# Interface mutations in a minibinder to ribosomal protein uL10

The target was large ribosomal subunit protein uL10 from Mycobacterium sp.

Target sequence: MAKADKATAVADIAEQFKEATATVVTEYRGLTVANLAQLRRSLGESATYTVAKNTLVKRAAAEAGIDGLDELFTGPTAIAFVQGEPVDAAKAIKAFAKEHKALVIKGGYMEGRALSIDEVNRIADLESREVLLAKLAGAMKGNLAKAAGLFNAPASQVARLAAALQEKKAGEEAA

Starting binder sequence: SEEEERELRKRQIKAVVEIMRAAMKREALRLAEEEGYSDVIVPYLFDIADDFSDEVFELAVAEIQ

Predicted complex (target, then binder):
């Protein structure tokens, strides 16, 4: 790869790091092209699965301000850059790795820190973002609405909008 | 003045949204302890609370007209 082509590739990978909500680092040795196509289909819109040279990935991670992953960039490396929900992408990768032992999950990055293999697996076991939101909002929704009804219009407004927004997000999951 | 009234309403909305955000984060900590979630999951739950609260704030401010 020419020097200019390498700089472009590093910039592309760095942009993917910057835009991703999470990343999952994998080793794909022994997977066929058909296997990789299947993985990409199962990830769908949740993540982009990018095969890249380790030297370029290390430079891209540094350029994007990503710490703690360099030890993982060994062997044939591919990275899932999550654009959607980390839980959905993690579930798809975990399920694929269970059926295709050649895929090895090495770790990830989320919320500003590197993730161990075990942490990636635990994210894969979480309930959906919408279910977690419902749990976080559920007990407080009634209290906020009651307080709003008793005390002032801004609290009533917030309670109404919170309820409507939570309902909208729950409907999106069911669809 | 009208401008002063709009700013007061915005500050009141912000205060209520921050109460909601704190309550959601307190519930996130309780849920994490109950379910045995590792400390990597708590920031993710906080992100859910923050994104939701930020969106509610923007919707509420948009209604000040």
């Amino acid at each position: 790869m020419a020097k200019a082509d390498k700089a472009t590739a590093v910039a592309d990978i760095a942009e993917q790091f910057k835009e991703a909500t999470a990343t999952v680092v994998t080793e794909y040795r022994g997977l066929t092209v058909a296997n990789l196509a299947q993985l990409r289909r199962s990830l769908g819109e949740s993540a982009t699965y990018t095969v890249a040279k380790n030297t370029l990935v290390k430079r891209a991670a540094a350029e994007a301000g990503i710490d703690g992953l360099d030890e993982l960039f060994t062997g044939p490396t591919a990275i899932a850059f999550v654009q959607g929900e980390p839980v959905d992408a993690a579930k798809a990768i975990k399920a694929f790795a269970k059926e295709h032992k050649a895929l090895v999950i090495k770790g990830g990055y989320m919320e500003g820190r590197a993730l161990s293999i075990d942490e990636v697996n635990r994210i894969a076991d979480l309930e959906s973002r919408e279910v977690l939101l419902a749990k976080l909002a559920g007990a407080m929704k009634g209290n906020l609405a009651k307080a709003a009804g008793l005390f002032n219009a801004p609290a009533s407004q917030v309670a109404r909008l919170a309820a409507a927004l939570q309902e909208k997000k729950a409907g999106e999951e069911a669809a | 003045s009208e401008e002063e009234e709009r700013e007061l309403r915005k500050r009141q909305i912000k205060a209520v949204v921050e109460i909601m955000r704190a309550a959601m984060k307190r519930e996130a900590l309780r849920l994490a302890e109950e379910e045995g979630y590792s400390d990597v999951i708590v920031p993710y739950l906080f992100d859910i609370a923050d994104d939701f609260s930020d969106e509610v704030f923007e919707l509420a401010v948009a209604e000040i007209q």

All structures and changes in binding described here were predicted by computation, and none was measured.

## The nonpolar core and its charged border

With the binder mutations Y44R and F52L, both in helix 2, predicted recognition of the target deteriorated sharply relative to the starting design, the initial baseline. Y44 had hydrogen-bonded to target E85 and rested against P86, V87, M110 and L126, while F52 had lain against target L133, A162, L165 and Q166. The variant could not be placed reliably on the target, so its contacts were unknown. Removing both aromatic rings probably cost nonpolar packing, although the effects could not be separated.

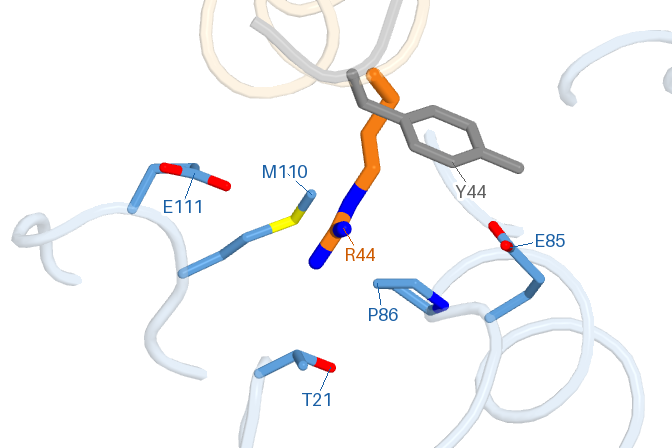
Y44R near target E85, P86, M110 and E111, with the old binder laid onto the new pose, the old side chain gray, the new one orange and target residues blue. Each close-up shows one of several predicted models, with close polar atoms joined by dashes; some don't hold up in repeat predictions, and the text doesn't count them.

The modelled interaction between the target and the L31M/F52A variant suffered. In helix 1, methionine at position 31 met target K135 as leucine had. Alanine at position 52 kept target L133 but no longer reached A162, L165 or Q166. The missing ring was the likelier cause, though neither mutation was tested alone.

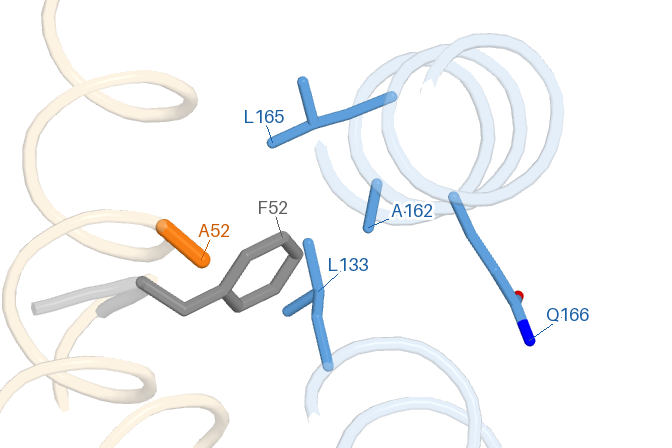
F52A with target L133, A162, L165 and Q166.

Against the baseline, the E27Q/D47R variant won on predicted affinity, and both mutations were carried forward. In helix 2, D47 had formed a salt bridge with target R129 but sat near the like charge of target E111. Arginine gave up that bridge and paired with E111 instead. In helix 1, Q27 kept the contact with target L136 and added A139. Turning a repulsion into an attraction plausibly helped, but the gain belonged to the pair.

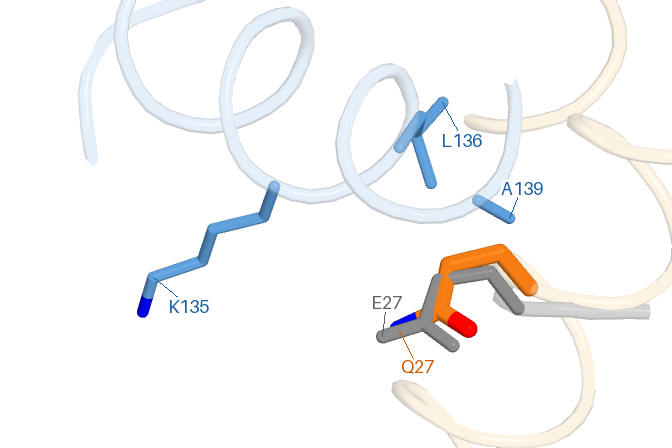
E27Q with target K135, L136 and A139.

When A23F and A28Y were introduced into helix 1, computed recognition deteriorated greatly. A23 had touched target N143, and A28 had only grazed target L136. F23 extended to target A139 and M140, while Y28 lay against target L132 and L136 and hydrogen-bonded to the backbone of L132 and L133. These added contacts did not explain the loss. The rings may have been too bulky for the helix to seat properly, since binder V16 and Q27 lost target P154 and A139, respectively.

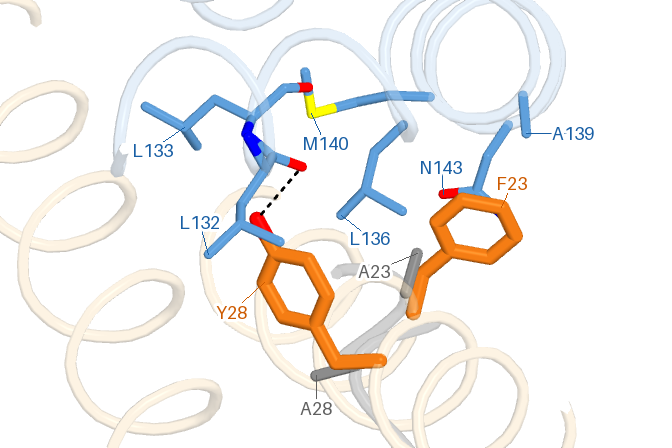
A23F and A28Y with target L132, L133, L136, A139, M140 and N143.

The predicted interaction suffered with I48M, in helix 2. Methionine met the same target residues as isoleucine: R129, L132, L133 and L136. Nearby, however, binder I41 and Y44 lost target L126, and binder L45 lost target L132. The stiffer, branched isoleucine may have supported the surrounding packing better than flexible methionine.

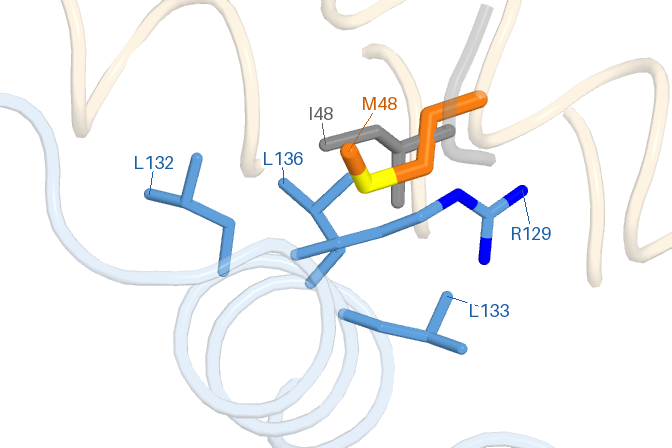
I48M with target R129, L132, L133 and L136.

## Contacts with the target's C-terminal region

The A15L/E55W variant lost to the baseline on predicted affinity. In helix 1, A15 had touched target F151, and in helix 2, E55 had lain along target L165 and formed a salt bridge with K169. Neither replacement held a stable contact with the target. The larger hydrophobic side chains thus appeared to forfeit a charge pair without supplying packing in return.

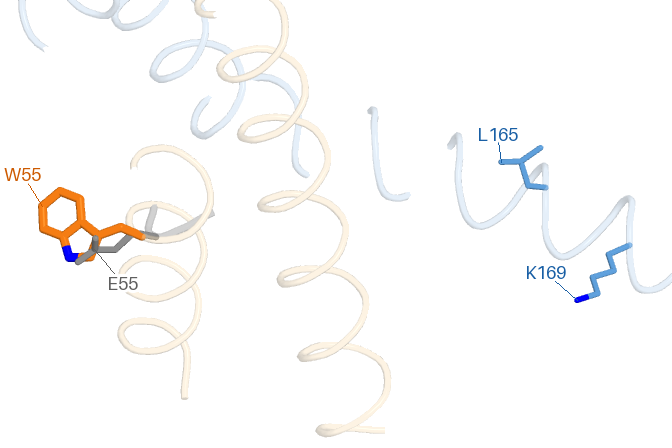
E55W with target L165 and K169.

With V16I and the reversion Q27E, modelled recognition continued essentially unaltered, and the baseline was kept. In helix 1, I16 retained target P154, A155 and V158 but lacked valine's contacts with A147 and F151. E27 kept target L136 and lost A139. The tie hinted that D47R had mattered more than E27Q in the earlier gain, although V16I could have masked a cost of the reversion.

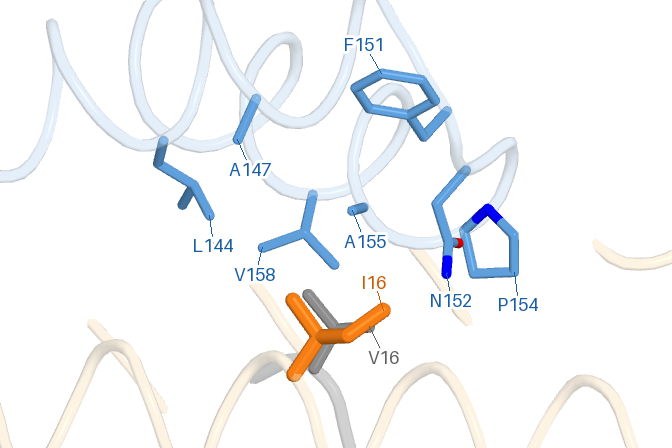
V16I with target A147, F151, P154, A155 and V158.

## Around the start of binder helix 2

The computed interaction between the target and the R30I/I41L variant suffered. In helix 1, R30 had only brushed target A139, and isoleucine there made no lasting contact. I41 had touched target I123 and L126, whereas leucine reached only L126. The altered branching may have fitted this nonpolar patch less well, but removing a charge at position 30 could also have contributed.

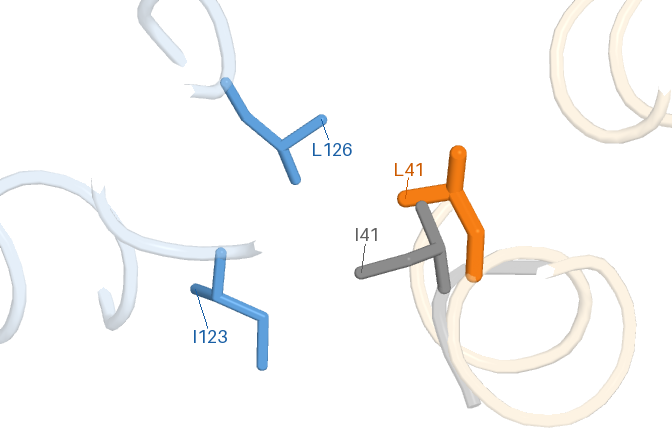
I41L with target I123 and L126.

The V40E variant roughly tied with the baseline on predicted affinity and was not retained. Valine had rested against target R113, L115 and E119. Glutamate lost R113 and formed a salt bridge with target R122, but also brought its negative charge close to E119. On this surface of mixed charge, the gains and costs probably cancelled.

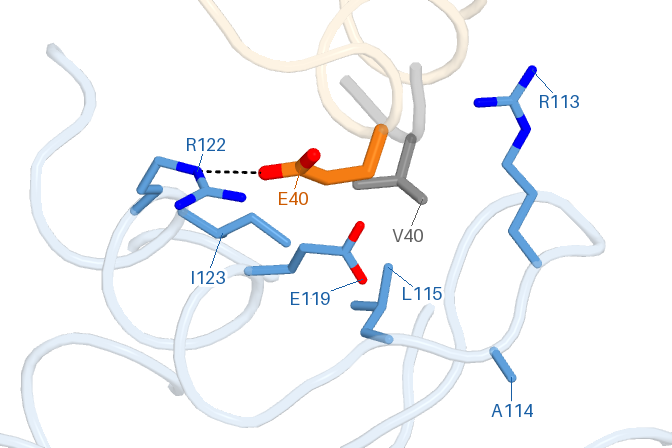
V40E with target R113, L115, E119 and R122.

Once D39P was made, predicted recognition improved slightly, and this variant became the baseline. D39 had made only marginal contact with target R113, and proline had no consistent target partner, so direct contacts did not explain the gain. Proline often suits the first turn of a helix and may have steadied the start of helix 2. Small shifts accompanied it, with binder A23 exchanging target N143 for M140.

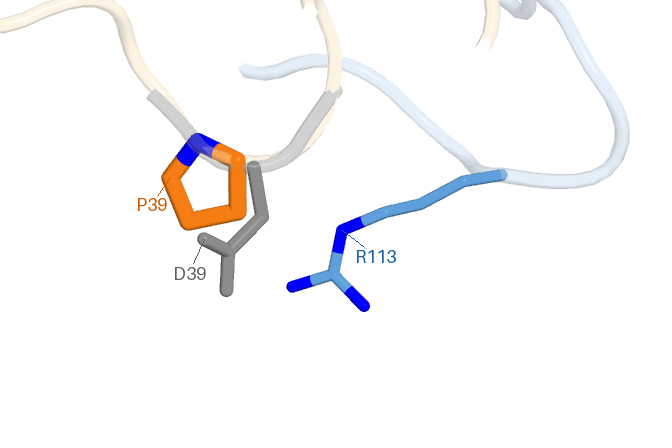
D39P with target R113.

## The binding faces of the two helices

The modelled interaction suffered with M24I, in helix 1. Methionine had lightly touched target L133, L136 and A137, while isoleucine sat more firmly against L136 and M140. However, binder A28 and I48 lost target L136, and binder A23 lost target M140. A side chain branched close to the backbone may have made its own contacts at its neighbours' expense.

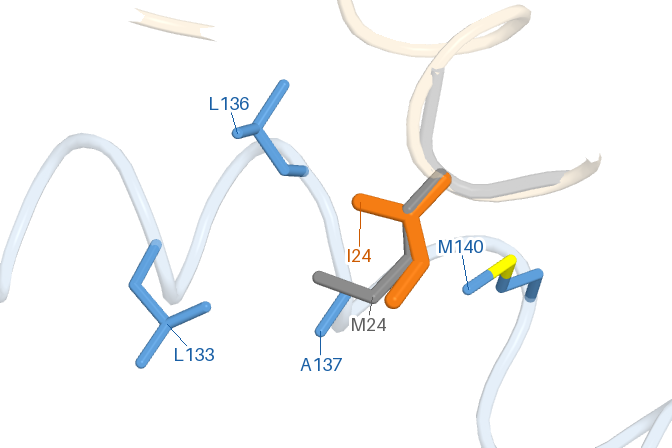
M24I with target L133, L136, A137 and M140.

Against the baseline, the P43R/F52T variant lost on computed affinity. In helix 2, R43 kept proline's contact with target E111 and added a hydrogen bond to its backbone, but approached the like charge of target R113. T52 retained target L133 and lost A162, L165 and Q166, as alanine had. This again suggested a need for a large side chain at position 52, although repulsion at position 43 may have added to the loss.

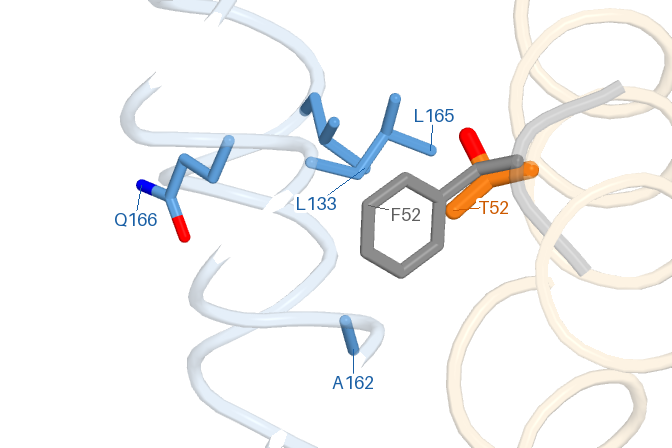
F52T with target L133, A162, L165 and Q166.

With V16F, recognition was predicted to continue about as before, and valine was kept. Both side chains touched target A155 and V158, and the ring exchanged target P154 for L144. This site seemed able to accommodate a larger nonpolar residue without rewarding it.

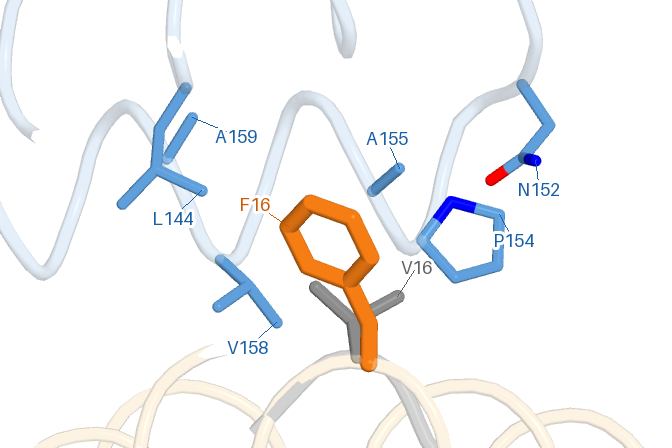
V16F with target L144, P154, A155 and V158.

The predicted interaction between the target and the P43A variant benefited slightly, and the mutation joined the baseline. Alanine touched target E111 just as proline had, so the local contact offered no explanation. Position 43 lay a turn further into helix 2 than position 39, where alanine may have suited the backbone better than proline. Farther along the interface, binder Q12, A15 and V16 gained contact with target F151.

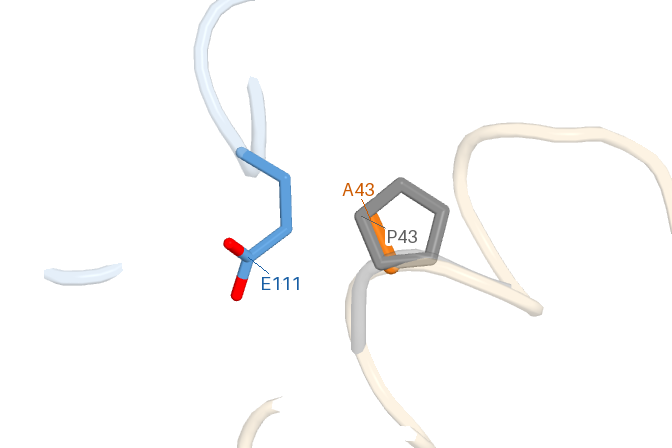
P43A with target E111.

## The rims of the interface

When E35K was made at the end of helix 1, computed recognition was essentially unaltered, and the baseline stood. Glutamate and lysine both formed a backbone hydrogen bond with target R122. A bond made through the main chain would be largely indifferent to side-chain charge, which may explain why the reversal was tolerated.

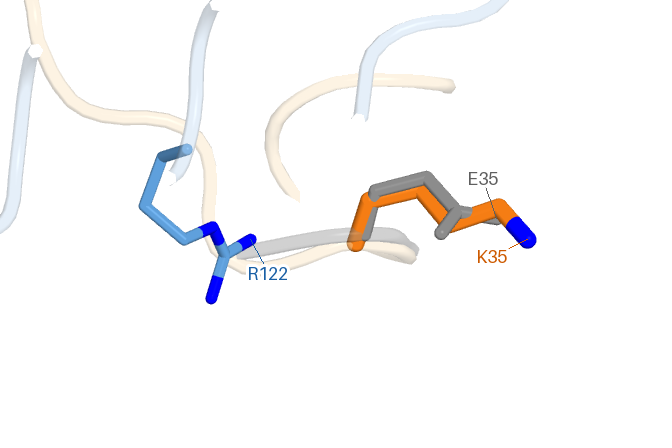
E35K with target R122.

The modelled interaction was largely unaffected by A60N, near the end of helix 2, and the mutation was not adopted. Alanine had rested against target Q157 and formed a backbone hydrogen bond with it. Asparagine met target F151 instead, and the binder shifted, with its Q12 moving from target F151 and P154 to A155. The tie therefore seemed to reflect a different arrangement of similar quality more than an inert position.

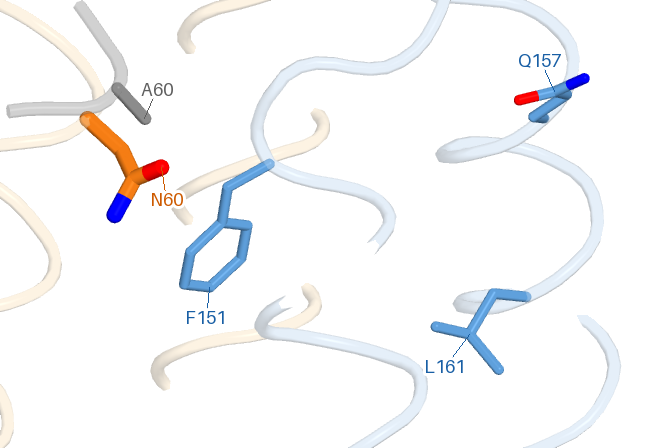
A60N with target F151, Q157 and L161.

## The interface as a whole

The best design carried E27Q, D39P, P43A and D47R. It was predicted to bind far better than the starting design, and its interface was modelled with confidence.

Final binder sequence: SEEEERELRKRQIKAVVEIMRAAMKRQALRLAEEEGYSPVIVAYLFRIADDFSDEVFELAVAEIQ

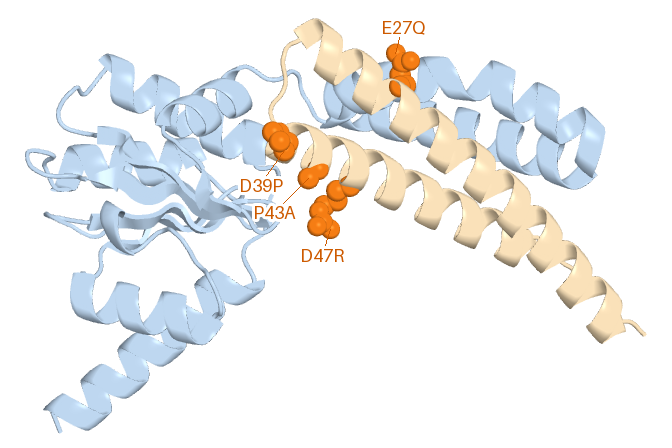
The final complex, with the target pale blue, the binder pale orange and the side chains changed by E27Q, D39P, P43A and D47R as orange spheres.

The predictions favored a nonpolar core built on binder helix 2. Y44 covered target P86, V87, M110 and L126 while hydrogen-bonding to E85, I48 fitted against target L132, L133 and L136, and F52 spanned target L133, M140, A162, L165 and Q166. Isoleucine was preferred to methionine at position 48. Every variant lacking the aromatic ring at position 44 or 52 fared worse, although each carried two mutations. On helix 1, methionine was preferred to isoleucine at position 24, beside target L136, while position 16, beside target V158, accepted nonpolar side chains of several sizes.

Around this core, the favored design matched charges, pairing binder R47, D51, E55 and E63 with target E111, R129, K169 and R160, respectively. None of these pairs was tested in isolation. The predictions also slightly favored proline at position 39, at the start of helix 2, and alanine at position 43, within it.

The changes to avoid, on these predictions, were shrinking the core aromatics, placing large rings at binder positions 23 and 28 together, and putting bulky hydrophobic residues at positions 15 and 55 together. A new salt bridge brought no net benefit when it also placed like charges side by side, as at position 40. Overall, the predictions favored preserving the fit of the core and refining charge and helix geometry around it over adding bulk.